The binder covers a surface where loops, strands and helices meet, with a patch of leucine, valine and threonine side chains bordered by charged residues. This surface belongs to the target, a beta-lactamase hydrolase-like protein phosphatase-like domain-containing protein from Gammaproteobacteria. All structures and outcomes here are computed predictions, and real binding may differ.

Target sequence: MKQDYLQMRVLELAPQVYVSGQVFESDLKMVADQAVRSIVNNRLDDETVGQPKSADLAKAAEALGMNFVHFPLESRSISKETATEFAKVCDTLERPVLVFSATGVRSTKAWEMAEPEMTKV

Starting minibinder, 94 residues: MILNEWYVKRGDNAFMIFLFEDKKSGSFTLKIYQFDLKNRKIIYEEKKVEDDDDLKIKLKDGSILDLVKIGSFSSEEADKIAEKIIKEVEEFLK

This is the structural model for those sequences.
Amino acid sequence: MKQDYLQMRVLELAPQVYVSGQVFESDLKMVADQAVRSIVNNRLDDETVGQPKSADLAKAAEALGMNFVHFPLESRSISKETATEFAKVCDTLERPVLVFSATGVRSTKAWEMAEPEMTKV
Amino acid sequence: MILNEWYVKRGDNAFMIFLFEDKKSGSFTLKIYQFDLKNRKIIYEEKKVEDDDDLKIKLKDGSILDLVKIGSFSSEEADKIAEKIIKEVEEFLK
Repeated sequence: MKQDYLQMRVLELAPQVYVSGQVFESDLKMVADQAVRSIVNNRLDDETVGQPKSADLAKAAEALGMNFVHFPLESRSISKETATEFAKVCDTLERPVLVFSATGVRSTKAWEMAEPEMTKV
Repeated sequence: MILNEWYVKRGDNAFMIFLFEDKKSGSFTLKIYQFDLKNRKIIYEEKKVEDDDDLKIKLKDGSILDLVKIGSFSSEEADKIAEKIIKEVEEFLK
């Protein structure tokens, strides 16, 4: 019998920067056990019914010793300026960093949009 | 590489849906397996994903399968649903 959670399938965006789909409170112990130090939530609250509230996730993550940042991104209209600010925020955080959105697509695209601007500096 | 998977039952249809990232291009593709359990048909579709709107799949009856919404259950509930659907599909394939 398969014991697959809809668990933390992650993609590595950069050294010690990872992306996943939605993180639930029940996932946070495993995330901490994987030595993640910071979590970034790219979802707006109330995008879908049953979505954990960002504040509730933040409280639970902080209780486990992880930093938590709520950086909402609009799925359809991420500006280059917003993507650059998102990447700067991630750069300030203790690594490893786990970034999430509903499926990880939004977070991945925002990160990729910001990468060329970071090399210009 | 698989970023997400969904297991959903709608009427007599079981869906197994996978979100892939093509590492080479950085693009995302949904791979949609539909098992029509009543008519004993297998339907396979692919769909490019550019944003969250592409995670809504319009079914032939006009209803919408919203993958973001389906993933709103806890991991434990999702695993129970997936396990049941996998068993039904395995029996279907035998």

Every replacement is in the binder. Each mutant is built on and compared with the current lead, the best design so far, beginning with the starting sequence.

## Mutant 1: positions 72 and 73

In this model, Ser72Leu/Phe73Val appears to improve binding. Loop residue Ser72 hydrogen-bonds to target Thr48 and the Val49 backbone, whereas leucine lies against target Phe24, Thr48, Gly50 and Gln51. Position 73 only grazes target Phe24 either way. The broader packing may explain the gain, though neither replacement is tested alone. This mutant becomes the current lead.

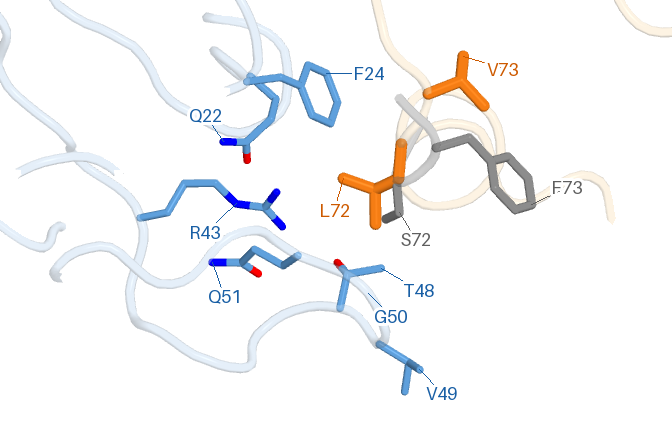
Ser72Leu/Phe73Val, with old side chains gray, new ones orange, and target residues, including Phe24, Thr48 and Gln51, blue. The close-ups each come from a single predicted structure, whose polar contacts are dashed; some don't hold up in repeat predictions, and the text doesn't count them.

## Mutant 2: position 51

The Asp51Trp variant is predicted to bind far worse. Asp51 sits in a loop against target Ser75 and Arg76, and with tryptophan the binder cannot be placed reliably. A small acid probably suits this positively charged edge better than a bulky ring.

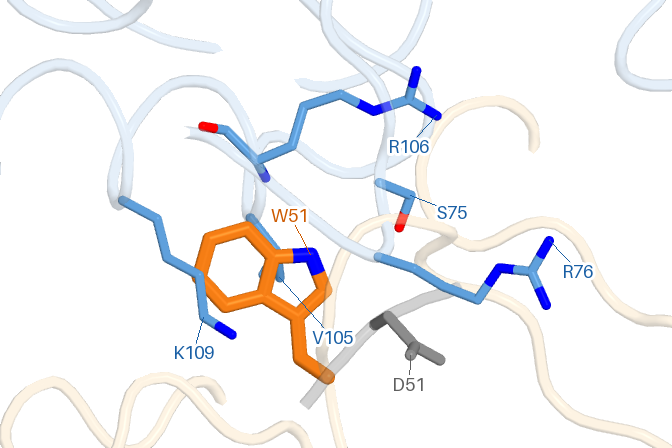
Asp51Trp laid onto the earlier pose, near target Ser75 and Arg76.

## Mutant 3: positions 68 and 69

Following Val68Phe/Lys69His, modelled binding is weaker. In the binder's first helix, phenylalanine keeps valine's contacts with target Thr48 and Ala102 and adds Gln51, but histidine loses lysine's packing against target Thr48. The binder also shifts, perhaps to accommodate the larger side chain at 68.

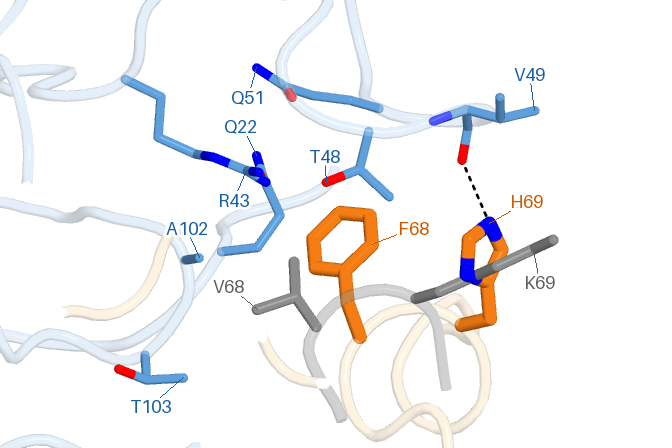
Val68Phe/Lys69His near target Thr48, Gln51 and Ala102.

## Mutant 4: positions 78 and 82

Once Ala78Tyr/Ala82Asp is made, the binder is expected to grip more loosely than the current lead. In its second helix, Ala78 rests against target Gln7, while tyrosine finds no lasting partner. Position 82 stays at the fringe. Losing the alanine's close fit may contribute.

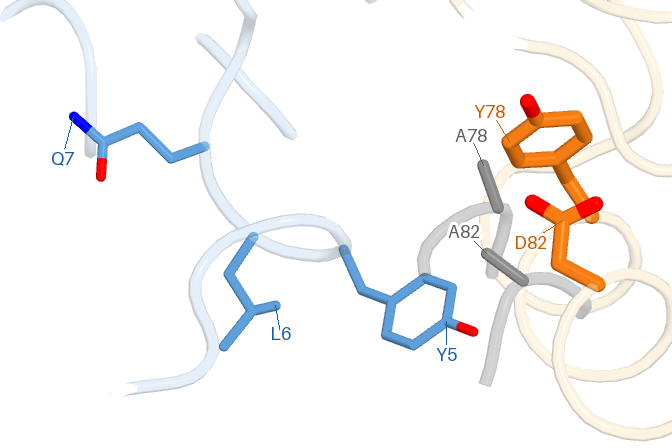
Ala78Tyr/Ala82Asp near target Tyr5, Leu6 and Gln7.

## Mutant 5: positions 28 and 82

Phe28Gln/Ala82Tyr hurts predicted binding severely. Phe28, on the binder's third strand, covers Val105, Thr108 and Lys109 of a target helix, while Ala82 merely brushes target Leu6 and Gln7. The mutant has no dependable pose, and exchanging the hydrophobic ring for a polar amide seems the likelier cause.

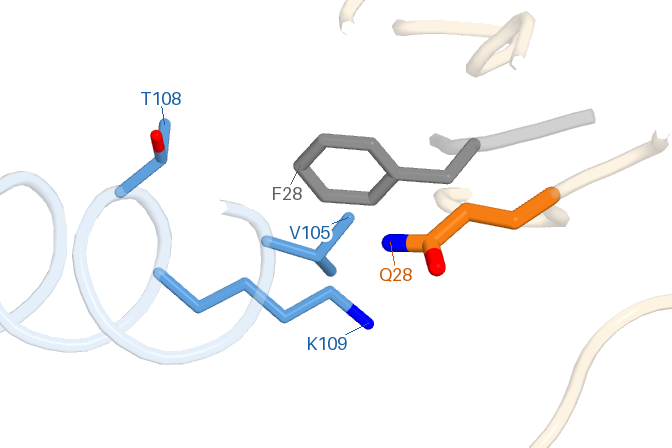
Phe28Gln near target Val105, Thr108 and Lys109.

## Mutant 6: positions 52 and 68

In this model, Asp52Arg/Val68Ile leaves the binder far worse at binding. Loop residue Asp52 forms a salt bridge with target Arg106 and hydrogen-bonds to target Ser75, while Val68 touches target Thr48 and Ala102. No convincing complex emerges. Arginine could repel target Arg106, although the isoleucine may also contribute.

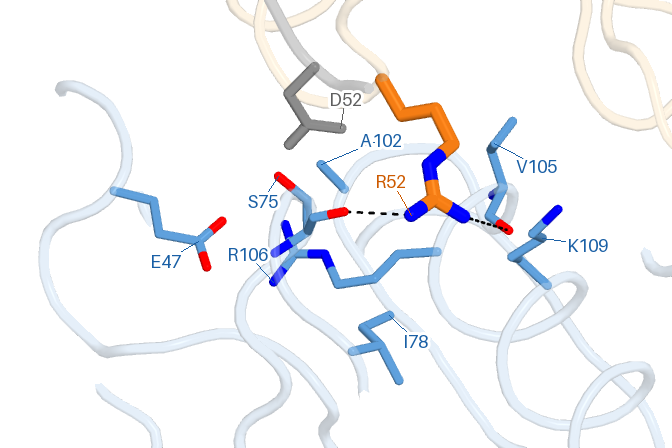
Asp52Arg near target Glu47, Ser75 and Arg106.

## Mutant 7: positions 2 and 52

The Ile2Trp/Asp52Ser variant binds far worse, the prediction suggests. Ile2, on the binder's first strand, leans on target Arg9, and serine at 52 lacks the charge to pair with target Arg106. Either the added bulk or the missing salt bridge could explain why the pose becomes uncertain.

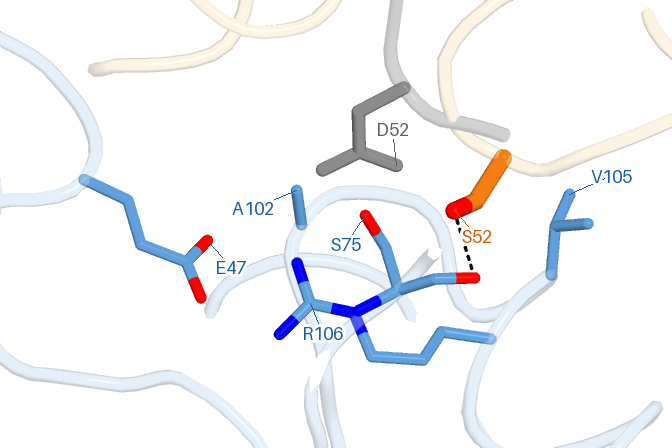
Asp52Ser near target Ser75 and Arg106.

## Mutant 8: positions 5 and 53

Following Glu5Ala/Asp53Arg, the binder is predicted to bind more weakly. Alanine removes the first strand's salt bridge to target Arg9. In the loop, Asp53 only skims target Arg76, whereas arginine reaches target Glu47 and hydrogen-bonds to Ser75. The binder shifts, and its Ile2 and Trp6 lose packing, so losses along the strand seem to outweigh the new contacts.

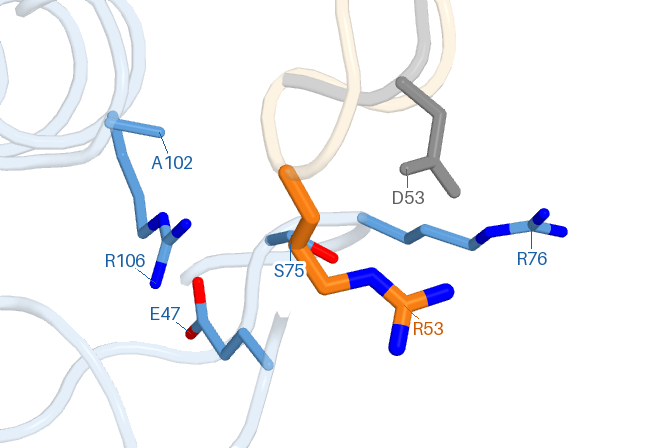
Asp53Arg near target Glu47, Ser75 and Arg76, with the old binder laid onto the new pose.

## Mutant 9: positions 3 and 28

With Leu3Met/Phe28Ser, the expected grip is far looser than the current lead's. Leu3, on the first strand, nestles among target Leu11, Thr103, Gly104 and Val105, adjoining the patch under binder Phe28. Serine cannot cover what the ring does, and methionine may fit differently. The model finds no trustworthy placement.

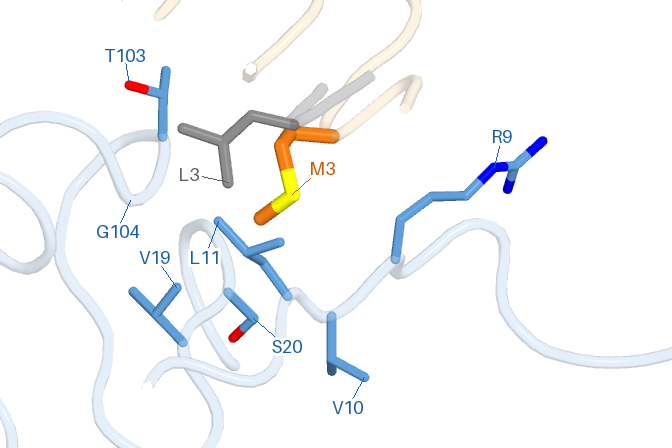
Leu3Met near target Leu11, Val19 and Thr103.

## Mutant 10: positions 3 and 28

Leu3Ala/Phe28Tyr hurts computed binding. Alanine gives up leucine's packing and scarcely reaches target Arg9 and Leu11. Tyrosine stays on target Val105 and Thr108 and hydrogen-bonds to the latter, but loses Lys109, and the binder shifts. Keeping a ring may be why the setback is milder than with Leu3Met/Phe28Ser.

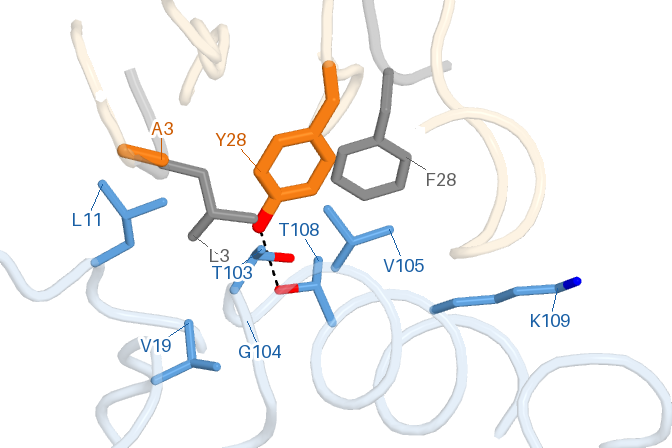
Leu3Ala/Phe28Tyr near target Leu11, Val105 and Thr108.

## Mutant 11: positions 3 and 28

In this model, Leu3Met/Phe28Ile appears to make binding far worse. Both side chains remain hydrophobic, yet the packing around target Leu11 and Val105 gives way to an uncertain pose. Shape probably matters as well as hydrophobicity, though the two replacements' effects cannot be separated.

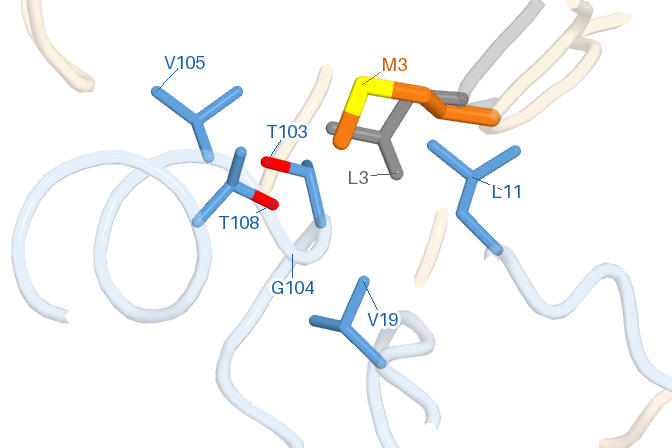
Leu3Met near target Leu11, Val105 and Thr108.

## Mutant 12: position 21

The Glu21Phe variant is predicted to bind better. Glu21, on the second strand, sits close to the like charge of target Glu112. Phenylalanine instead packs against target Thr108 and Glu112, plausibly turning repulsion into useful contact. Binder Lys23 also gains a salt bridge to target Glu115, and binder Leu3 reaches target Val19. This mutant becomes the current lead.

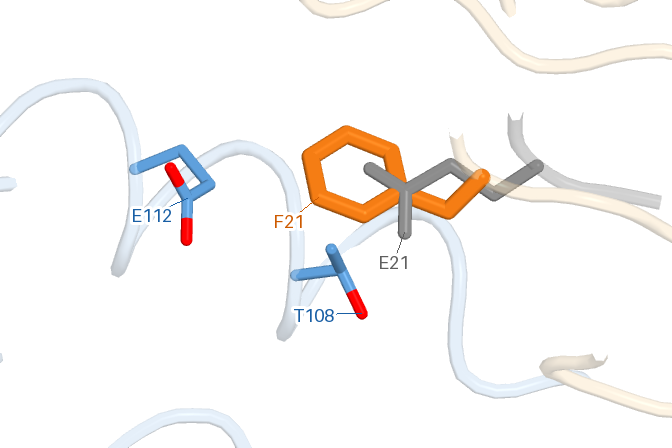
Glu21Phe near target Thr108 and Glu112.

## Mutant 13: positions 51 and 73

Following Asp51Tyr/Val73Leu, modelled binding is much weaker. Asp51 lies against target Arg76, while Val73 hardly meets target Phe24. The mutant cannot be positioned with confidence, echoing Asp51Trp and suggesting that an aromatic ring is a poor substitute for this acid.

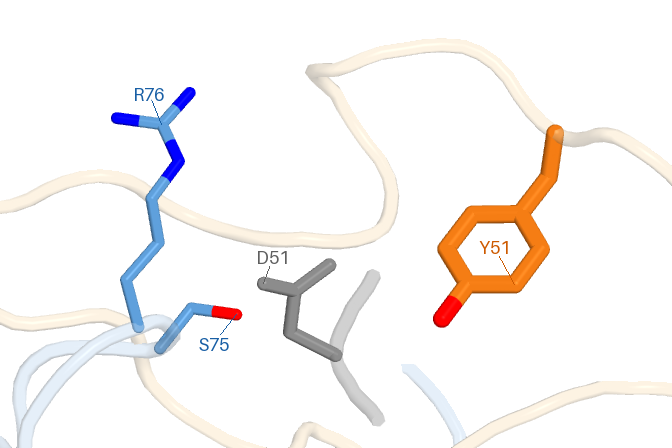
Asp51Tyr laid onto the earlier pose, near target Ser75 and Arg76.

## Mutant 14: positions 52 and 79

Once Asp52Glu/Asp79Ser is made, the binder is expected to hold on far more loosely. Asp52 pairs with target Arg106, and Asp79, in the second helix, touches target Leu6. The mutant has no reliable pose. Glutamate keeps the charge, so its extra length may spoil the fit, but losing Asp79 could also matter.

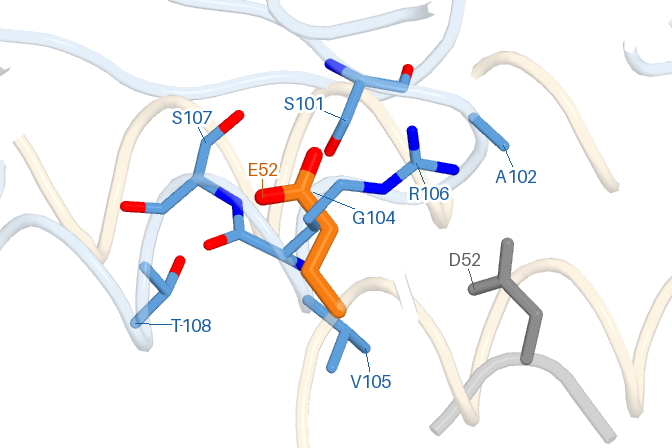
Asp52Glu laid onto the earlier pose, near target Ser101, Val105 and Arg106.

## Mutant 15: positions 28 and 83

Phe28Val/Glu83Gln hurts predicted binding. Valine retains contact with target Lys109 but loses Val105 and Thr108. In the second helix, Glu83 has only a glancing contact with target Tyr5 to lose, so reduced coverage of the target helix is the more plausible explanation.

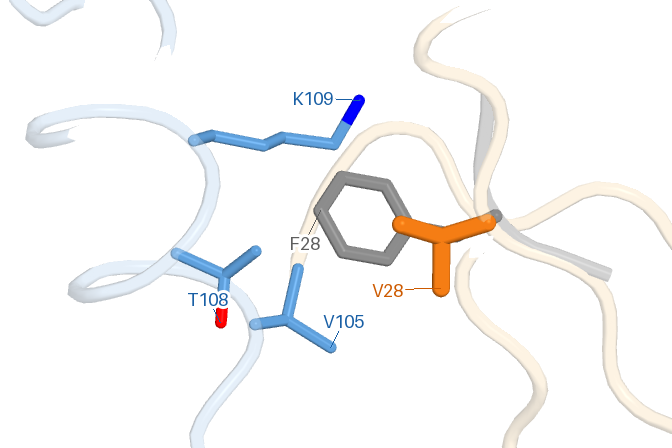
Phe28Val near target Val105, Thr108 and Lys109.

## Mutant 16: positions 23 and 51

In this model, Lys23Asp/Asp51Gln leaves binding far worse. Loop residue Lys23 forms salt bridges with target Glu112 and Glu115, whereas aspartate loses both and may be repelled. Glutamine at 51 only brushes target Ser75 and Arg76. The charge match thus appears to suffer in both places.

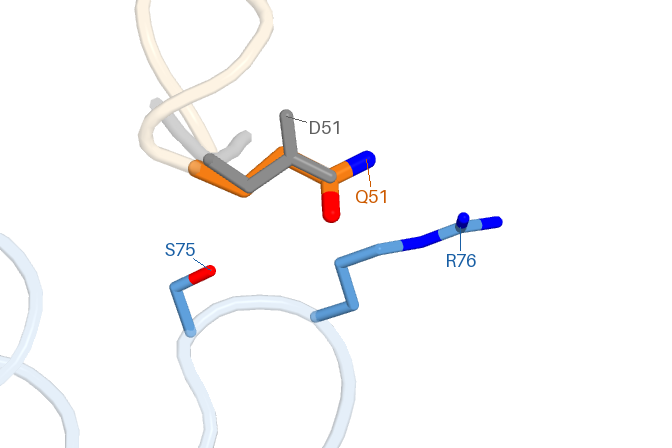
Asp51Gln near target Ser75 and Arg76.

## Mutant 17: positions 72 and 74

The Leu72Glu/Ser74Asp variant binds better, according to the prediction. Glutamate gives up much of leucine's packing, but forms a salt bridge with target Arg43 and both touches and hydrogen-bonds to target Thr48. In the same loop, Asp74 turns serine's faint contacts into packing against target Phe24 and a hydrogen bond to Ser26. These polar pairings seem to repay the lost packing, and this mutant becomes the current lead.

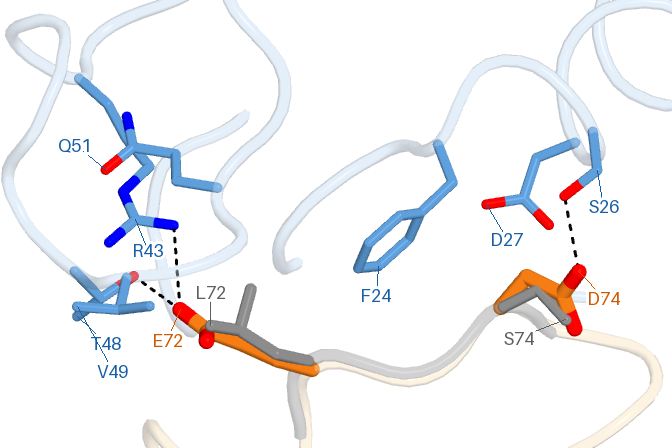
Leu72Glu/Ser74Asp near target Phe24, Ser26, Arg43 and Thr48.

## Mutant 18: position 1

Following Met1Ile, computed binding is weaker. Both side chains rest against target Leu11 from the start of the binder's first strand, so the contacts do not explain the difference. The current lead keeps methionine.

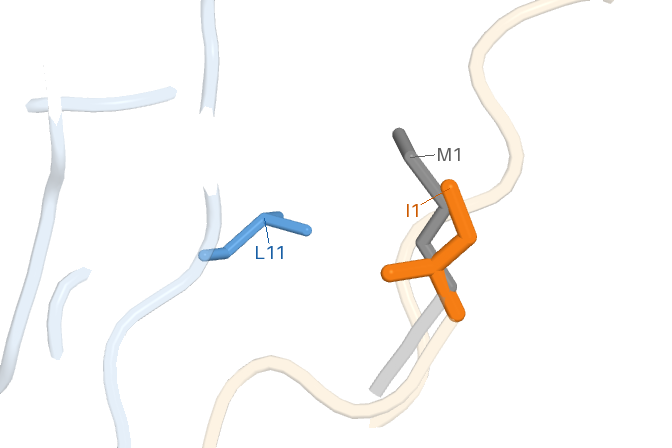
Met1Ile near target Leu11.

## What the target wants

The best design overall is mutant 17, which carries Glu21Phe/Ser72Glu/Phe73Val/Ser74Asp relative to the start. It is predicted to bind far better than the starting binder, with a confidently modelled interface.

Final sequence: MILNEWYVKRGDNAFMIFLFFDKKSGSFTLKIYQFDLKNRKIIYEEKKVEDDDDLKIKLKDGSILDLVKIGEVDSEEADKIAEKIIKEVEEFLK

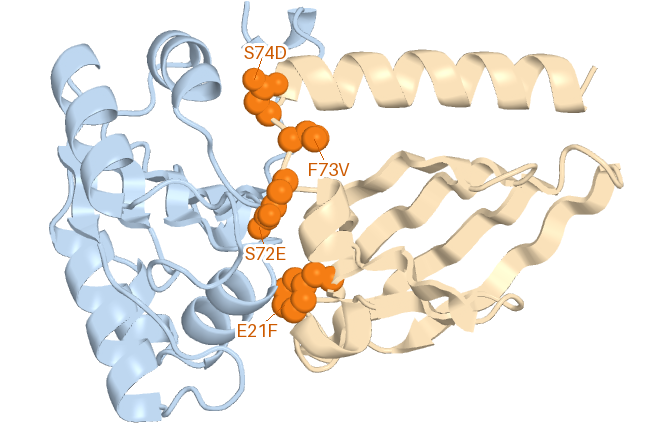
The final complex, with the target pale blue, the binder pale orange, and side chains that differ from the start as orange spheres.

The predictions favor a hydrophobic center on the binder's strands: leucine at 3 against target Leu11, Val19 and Val105, and phenylalanines at 21 and 28 along the target helix from Val105 to Glu112. Methionine is preferred to isoleucine at 1.

Around that center, they favor complementary charges. Binder Glu5 pairs with target Arg9, Lys23 with target Glu112, Asp52 with target Arg106 and Glu72 with target Arg43. Binder Asp51 and Asp53 meet target Arg76, and Asp74 hydrogen-bonds to target Ser26.

Most of these preferences are inferred from paired replacements, so they remain tentative. With that caution, the predictions argue against an acid at 21 or 23, an aromatic ring at 51, a change of charge or length at 52, and giving up the leucine at 3 or the phenylalanine at 28.